Q: The target is a bacterial helix-turn-helix domain-containing protein: MNPRPLTDREQHLIDRYSYCQLGMTPQTFYAKWHVSQEAIAAICSRSTSTVRCWFRRGRSYRRPTAIDLRHLALMDFLLEHFEQMPPDLGTALCPPQQSKTEAQRRQKSIPP

The starting binder is an antibody Fv: VH: EVQLVESGGGLVQPGGSLRLSCAASGFTFSYFIMNWVRQAPGKGLEWVGQIRSKADGGTTHYAESVKGRFTISRDDSKNSLYLQMNSLKTEDTAVYYCARQKPGSRSLAYWGQGTTVTVSS VL: DIVMTQTPLSLSVTPGQPASISCKSSQSVESKYGLQYLNWVLQKPGQSPQRLIFEASKRASGVPDRFSGSGSGTDFTLKISRVEAEDVGVYYCMQTLELVTFGQGTKLEIK

Predicted structure:
Amino acid sequence: MNPRPLTDREQHLIDRYSYCQLGMTPQTFYAKWHVSQEAIAAICSRSTSTVRCWFRRGRSYRRPTAIDLRHLALMDFLLEHFEQMPPDLGTALCPPQQSKTEAQRRQKSIPP
Amino acid sequence: EVQLVESGGGLVQPGGSLRLSCAASGFTFSYFIMNWVRQAPGKGLEWVGQIRSKADGGTTHYAESVKGRFTISRDDSKNSLYLQMNSLKTEDTAVYYCARQKPGSRSLAYWGQGTTVTVSS
Amino acid sequence: DIVMTQTPLSLSVTPGQPASISCKSSQSVESKYGLQYLNWVLQKPGQSPQRLIFEASKRASGVPDRFSGSGSGTDFTLKISRVEAEDVGVYYCMQTLELVTFGQGTKLEIK
């Protein structure tokens, strides 16, 4: 079975996501948005202790990965443009039915 | 959708007073820095002043040309921005815009339609 | 007090030809971490101002890719690769590093 052809718009989006240098440093993100390191950790799915190392000097410094820089760049875009996005974006990305999985486990006694 | 609607413009004599309002909708008003910008007939844009969010201290800042005569305030419960103009001069004649400034990028992405203030004898 | 100076103040362009506008600031508009708090705004005839470019080079949502911004520190340029009739209006640079200051504006007309 063959993959479907992409439209020009779809291909352009994939190319932008895949090939441009999409990244933002934690220092720039912090200085721009003035959010806590805990928020930066949440954005990057990292521990707060890991994020603290991104702001240290010398040998205690730890470099964020390319993926970390990408998460910050994507959140920068979202924070700038969220009013021009579908109003249901949050629900579309995280459907409300996920919490019902816990109730279904209790009903069937299925261990985690 | 984000909307900003100015009102309160009109004709006033020199030395008089006028109060402008900007009604905001479609966003969390209290999060943003709000600015007044004016444009005299046939002239360019001139910043008048701003009021920062309460979380950022709620401070007001003014252009030197209006300092001491103009007062900016906001009422976050009414999603409203105000400009109290006292001791008006003929050079205050302009279209007055409110503009929303995002704290991070500090860009002025949304502007109202403007309200006209004419100061003449 | 950051003063913004635009050149030229008036520009007459044949449709399809490029246009370029310079903006110079009296002080750097760069933040500590390299963010350029330089914006470009267009006011079309009879309309309110609209954002074109923020952070020196980022296009606002809905702005065609024929518009591009560049520069850093004190020297900035807005380019339109191919001017169209809808591009008529007054272009302002604006700094937002220290409060807000506008340039004088550049009026773009079609020949």
């Amino acid at each position: 079975m063959n993959p479907r052809p992409l439209t020009d718009r779809e291909q352009h989006l994939i190319d932008r996501y895949s090939y441009c240098q999409l990244g933002m440093t934690p220092q720039t993100f912090y200085a721009k948005w003035h959010v806590s390191q805990e928020a930066i950790a949440a954005i990057c799915s990292r521990s707060t202790s890991t994020v603290r190392c991104w702001f240290r000097r010398g040998r205690s410094y730890r470099r964020p990965t390319a993926i970390d820089l990408r998460h910050l760049a994507l959140m920068d875009f979202l924070l700038e443009h969220f009013e021009q996005m579908p109003p249901d974006l949050g629900t579309a990305l995280c459907p409300p039915q996920q919490s019902k999985t816990e109730a279904q486990r209790r009903q069937k006694s299925i261990p985690p | 959708e984000v909307q900003l609607v100015e009102s309160g413009g009109g004709l006033v004599q020199p030395g008089g007073s006028l109060r402008l309002s900007c009604a905001a909708s479609g966003f969390t008003f209290s999060y943003f820095i709000m600015n007044w910008v004016r444009q005299a007939p046939g002239k360019g844009l001139e910043w008048v002043g701003q009021i920062r969010s309460k979380a950022d201290g709620g401070t007001t800042h003014y252009a030197e040309s209006v300092k001491g005569r103009f007062t900016i305030s906001r009422d976050d419960s009414k999603n409203s921005l105000y400009l109290q103009m006292n001791s008006l001069k003929t050079e205050d004649t302009a279209v007055y815009y409110c503009a929303r400034q995002k704290p991070g990028s500090r860009s002025l992405a949304y502007w109202g339609q403007g309200t006209t203030v004419t100061v003449s004898s | 007090d950051i003063v913004m100076t635009q050149t030229p103040l008036s520009l007459s362009v044949t449709p399809g030809q490029p246009a370029s506008i310079s903006c110079k600031s009296s002080q750097s508009v760069e933040s500590k971490y390299g963010l350029q708090y330089l914006n470009w705004v267009l006011q079309k005839p009879g309309q309110s101002p609209q954002r074109l470019i923020f952070e020196a080079s980022k296009r606002a949502s809905g702005v065609p890719d024929r518009f591009s911004g560049s520069g850093s520190g004190t020297d900035f340029t807005l380019k339109i690769s191919r001017v169209e009739a809808e591009d008529v209006g007054v272009y302002y640079c604006m700094q937002t590093l220290e409060l807000v200051t506008f340039g004088q504006g550049t009026k773009l007309e079609i020949k």

Where do they meet?

A: On a mostly helical patch of the target, where acidic D76, E80 and E83 lie near K32 and W33. HC and LC mark the binder's heavy and light chains, each numbered sequentially; residues without a chain label are the target's. All structures and binding outcomes here are computed, not measured.

Q: What do HC Y31F and HC A55K do together?

A: The design ranks better and becomes the incumbent, the base for further substitutions. HC Y31 in CDR-H1 only grazes W33, and neither HC F31 nor HC K55 in CDR-H2 holds a lasting contact. Elsewhere, HC P103 replaces HC K102 against W33, and HC Y110 gains a hydrogen bond to E83, so the benefit may be indirect.

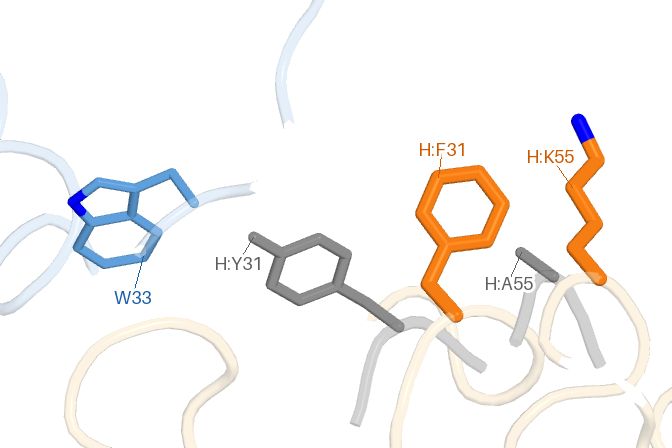
HC Y31F and HC A55K with W33; old side chains are gray, new ones orange and target residues blue. In every panel, a dashed line is a polar contact in that particular model; only those that persist from model to model count as bonds in the text.

Q: What about HC G104D in CDR-H3?

A: It ranks far worse. The glycine lightly touches K32 and W33, while the aspartate design has no reliable pose. There may be no room for a side chain here.

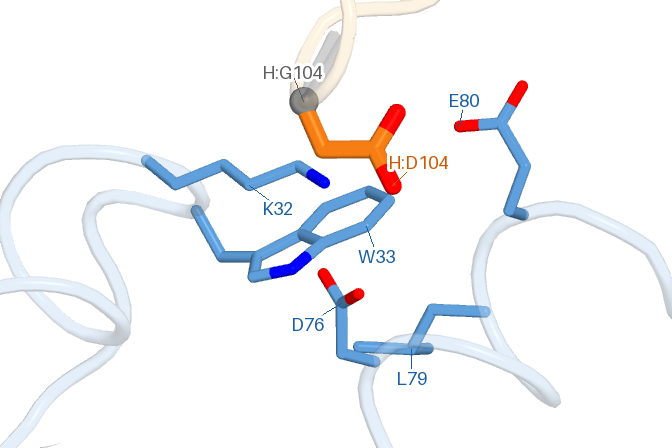
HC G104D overlaid on the earlier pose, with K32, W33, D76, L79 and E80.

Q: And LC F54Y with LC E55Q?

A: Predicted binding is greatly reduced. In the incumbent, framework residue LC F54 rests against E80 and H81, and LC E55 in CDR-L2 forms a salt bridge with K32. The new complex cannot be placed with confidence; the added hydroxyl, the lost charge or both could be responsible.

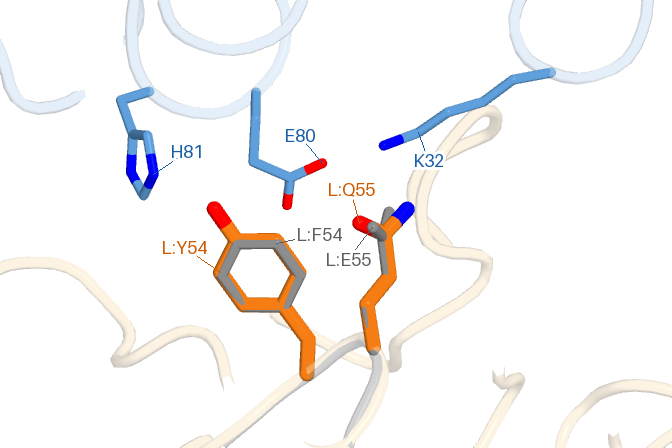
LC F54Y and LC E55Q overlaid on the earlier pose, with K32, E80 and H81.

Q: How does HC G104F fare alongside LC L35Y?

A: This design is predicted to bind far worse, and no convincing pose emerges. One ring replaces the glycine beside K32 and W33, the other a CDR-L1 leucine lying against T28 and K32. Crowding is plausible at either position.

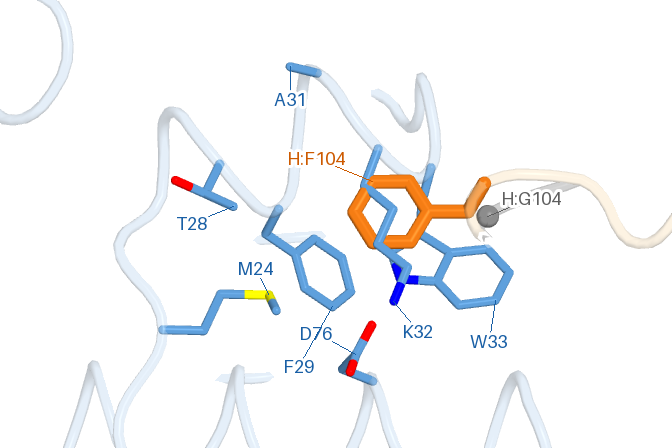
HC G104F overlaid on the earlier pose, with M24, T28, F29, A31, K32, W33 and D76.

Q: What happens with HC P103G and LC F54Y?

A: The pair ranks worse, and the pose shifts. In CDR-H3, proline's packing against W33 gives way to a backbone-to-backbone hydrogen bond between glycine and K32. LC Y54 loses phenylalanine's hold on E80 and H81. Both designs containing this tyrosine suffer, though neither isolates it.

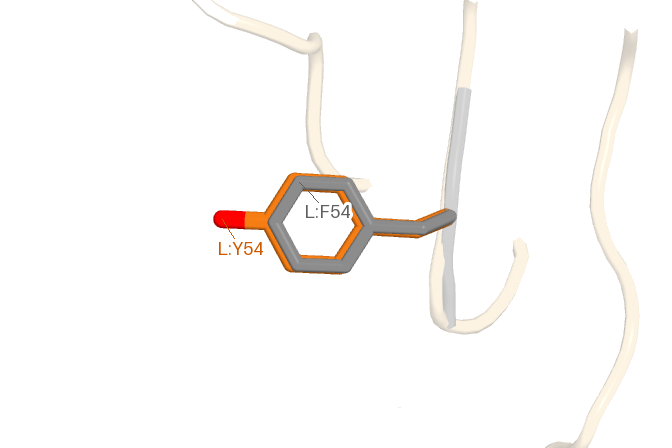
LC F54Y, with the old binder overlaid on the new pose.

Q: What about HC K102V alone?

A: Predicted binding is sharply reduced. This CDR-H3 lysine hydrogen-bonds to the backbone of L79 and E80, lies along E80 and pairs with the charge of E83. Valine yields no dependable pose, perhaps because it is short, nonpolar and branched next to the backbone.

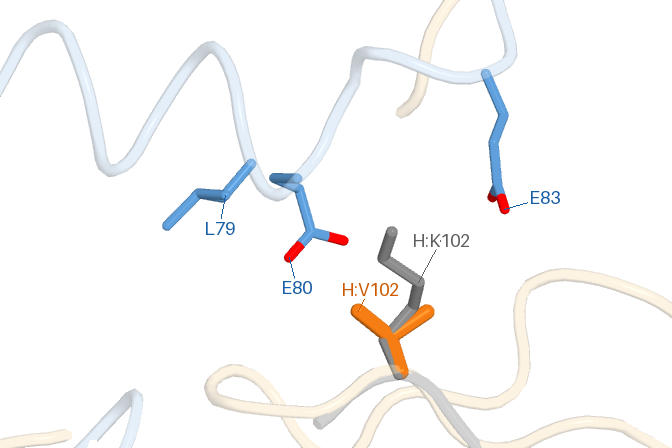
HC K102V overlaid on the earlier pose, with L79, E80 and E83.

Q: And HC Y110R, at the end of CDR-H3?

A: It ranks worse. Tyrosine hydrogen-bonds to E83 and Q84 and leans on E83. Arginine forms a salt bridge with E83 while HC K102 loses its own, suggesting that the two positive side chains compete for one carboxylate.

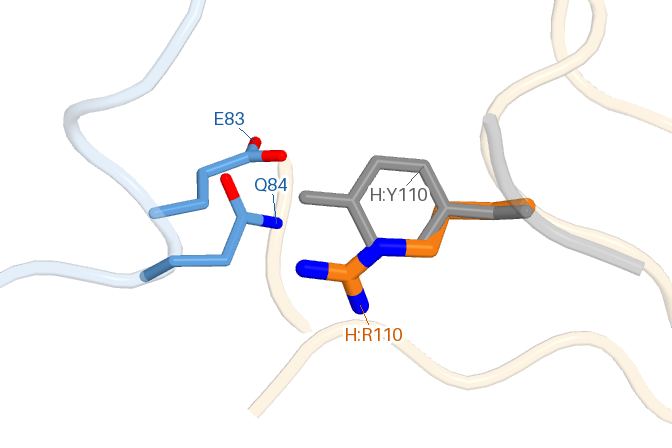
HC Y110R with E83 and Q84.

Q: What comes of HC K102M with HC Y110M?

A: Predicted binding is essentially unchanged, so the incumbent stays. HC M102 keeps the packing against E80 without lysine's polar bonds, and HC M110 makes no stable contact. Those bonds appear dispensable, which suggests that valine's problem is shape more than lost charge.

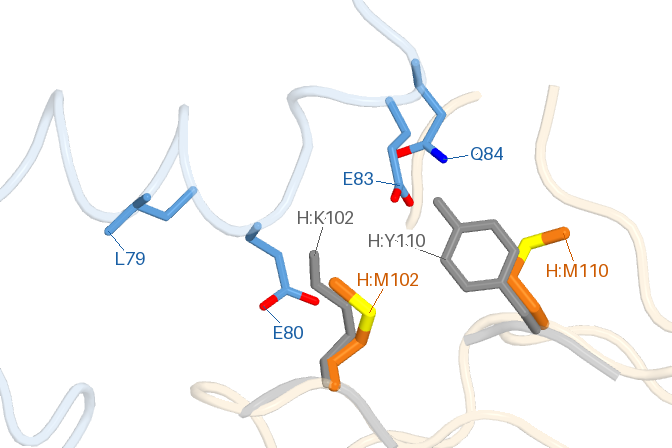
HC K102M and HC Y110M with L79, E80, E83 and Q84.

Q: And HC Y110T?

A: It ranks about level with the incumbent. Threonine gives up the contacts with E83 and Q84, and HC K102 loses its hydrogen bond to the L79 backbone. The tyrosine seems to contribute less than its contacts imply.

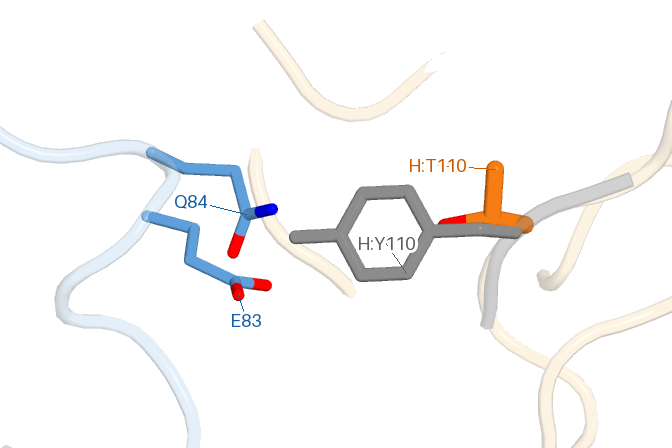
HC Y110T with E83 and Q84.

Q: How about HC K102Y with LC S61K?

A: That design ranks far worse and has no trustworthy pose. A bulky ring replaces the lysine beside E80 and E83, and a long, charged side chain replaces the CDR-L2 serine against Q84. Either might fit poorly.

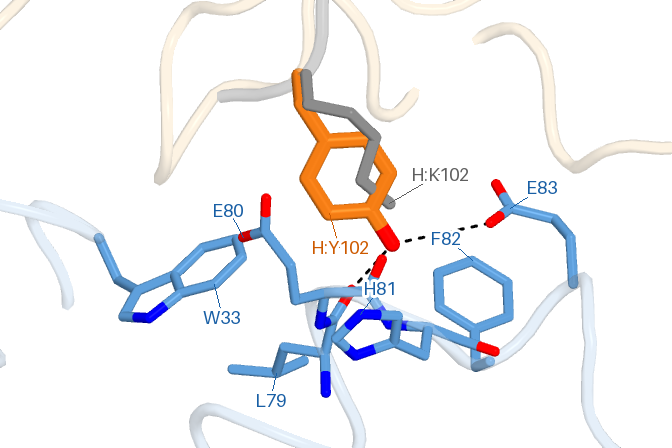
HC K102Y with W33, L79, E80, H81, F82 and E83.

Q: What do HC G104T and HC S107Y do?

A: They are predicted to bind much worse. In the incumbent's CDR-H3, HC G104 just brushes K32 and W33, and HC S107 brushes E80; with both enlarged, the binder's placement is uncertain. This again fits a shortage of space at HC 104, although the tyrosine may contribute.

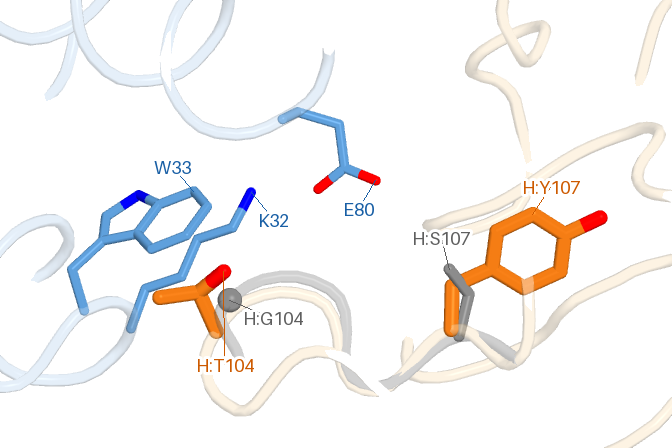
HC G104T and HC S107Y overlaid on the earlier pose, with K32, W33 and E80.

Q: What about HC K102N with LC Y33V?

A: Predicted binding is improved, and both substitutions enter the incumbent. Asparagine trades lysine's contacts for a hydrogen bond to E80. In CDR-L1, valine keeps tyrosine's packing against T28 and A31 but lets go of Q27. Compact side chains may settle more easily here, but the contacts do not explain the gain or show which substitution supplies it.

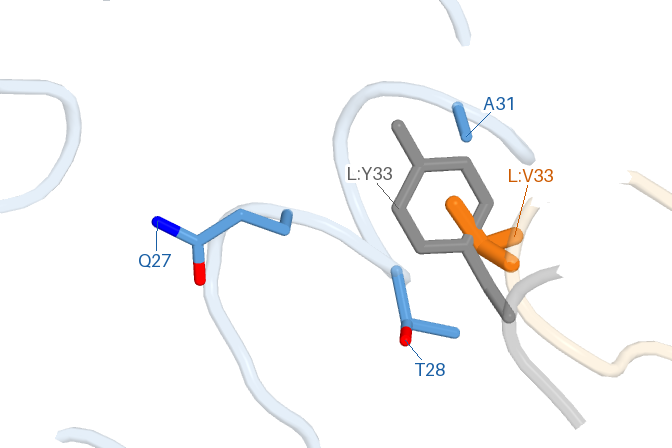
LC Y33V with Q27, T28 and A31.

Q: And LC S61L?

A: It ranks better and is carried forward. Serine reaches only Q84, whereas leucine also lies against F77 and H81. A larger nonpolar side chain probably helps by covering these rings.

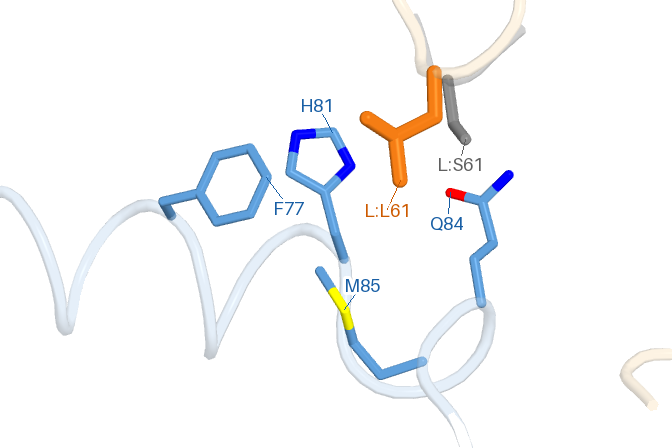
LC S61L with F77, H81, Q84 and M85.

Q: How does HC Y110R behave on this incumbent?

A: Predicted binding is about the same, so tyrosine stays. Both side chains only skim E83 and Q84. With asparagine at HC 102, arginine has no lysine to compete with, which may explain why the earlier penalty disappears.

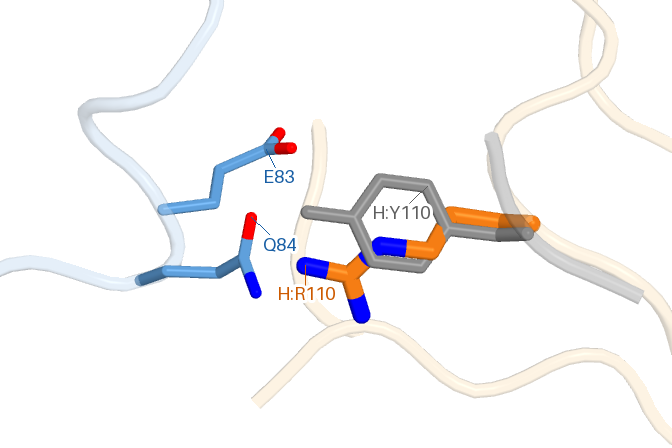
HC Y110R with E83 and Q84.

Q: What about HC G26N with LC L61M?

A: The ranking hardly moves, and neither is kept. In CDR-H1, asparagine loses glycine's faint contact with E83. Methionine covers F77, H81 and Q84 as leucine does, consistent with a preference for a sizeable hydrophobic side chain.

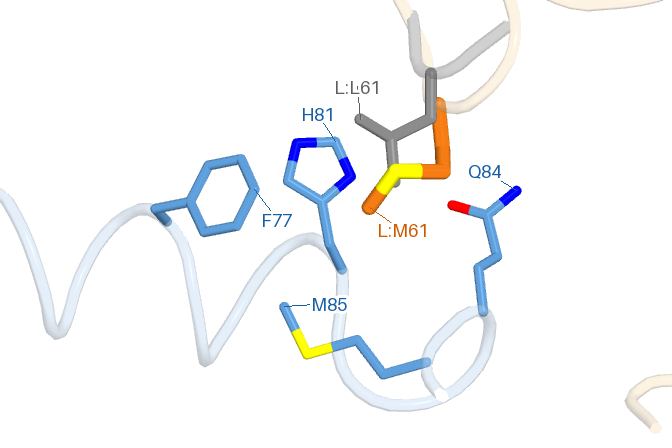
LC L61M with F77, H81, Q84 and M85.

Q: And HC R100E with HC Y110F?

A: Predicted binding is practically unchanged, and the incumbent stands. Reversing the charge at HC 100 in CDR-H3 removes a salt bridge with E83, while HC F110 settles against Q84. HC F27 and HC F32 now meet E83, and HC N102 exchanges its hydrogen bond to E80 for contact with W33. The new packing may offset the lost polar bonds.

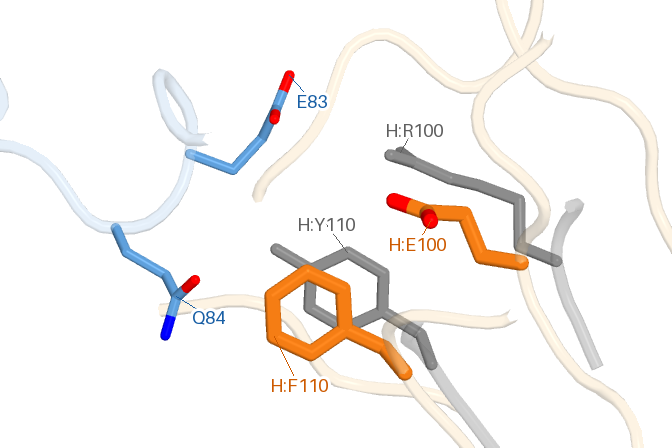
HC R100E and HC Y110F with E83 and Q84.

Q: Which design ranks best overall?

A: The one carrying HC Y31F, HC A55K, HC K102N, LC Y33V and LC S61L. It is predicted to bind far better than the start, with moderate confidence in the modeled interface.

Its sequence is: VH: EVQLVESGGGLVQPGGSLRLSCAASGFTFSFFIMNWVRQAPGKGLEWVGQIRSKKDGGTTHYAESVKGRFTISRDDSKNSLYLQMNSLKTEDTAVYYCARQNPGSRSLAYWGQGTTVTVSS VL: DIVMTQTPLSLSVTPGQPASISCKSSQSVESKVGLQYLNWVLQKPGQSPQRLIFEASKRALGVPDRFSGSGSGTDFTLKISRVEAEDVGVYYCMQTLELVTFGQGTKLEIK

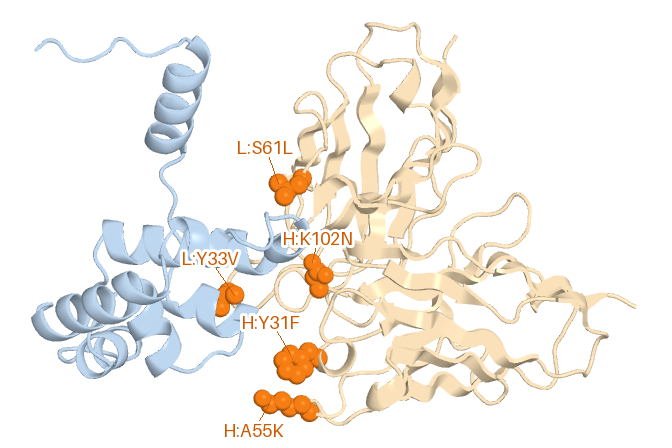
The whole final complex, with the target pale blue, the binder pale orange and side chains that differ from the start as orange spheres.

Q: What does this target want from a binder?

A: The predictions favor polar partners for its charged residues, flanked by nonpolar packing. E80 takes hydrogen bonds from HC N102 and HC S105 and a salt bridge from LC R51. LC E55 pairs with K32, LC K58 with D76, and HC R100 with E83, though that bridge appears replaceable.

For packing, the favored designs have leucine or methionine at LC 61 over F77, H81 and Q84, phenylalanine at LC 54 against E80 and H81, and LC V33 and LC L35 around T28. They keep glycine at HC 104, while HC 110 tolerates variety.

The predictions argue against aspartate at HC 104, valine at HC 102, and arginine at HC 110 alongside HC K102. Other side chains at HC 104, tyrosine at HC 102 or LC 54, and lysine at LC 61 also look unfavorable, though that evidence comes only from paired substitutions.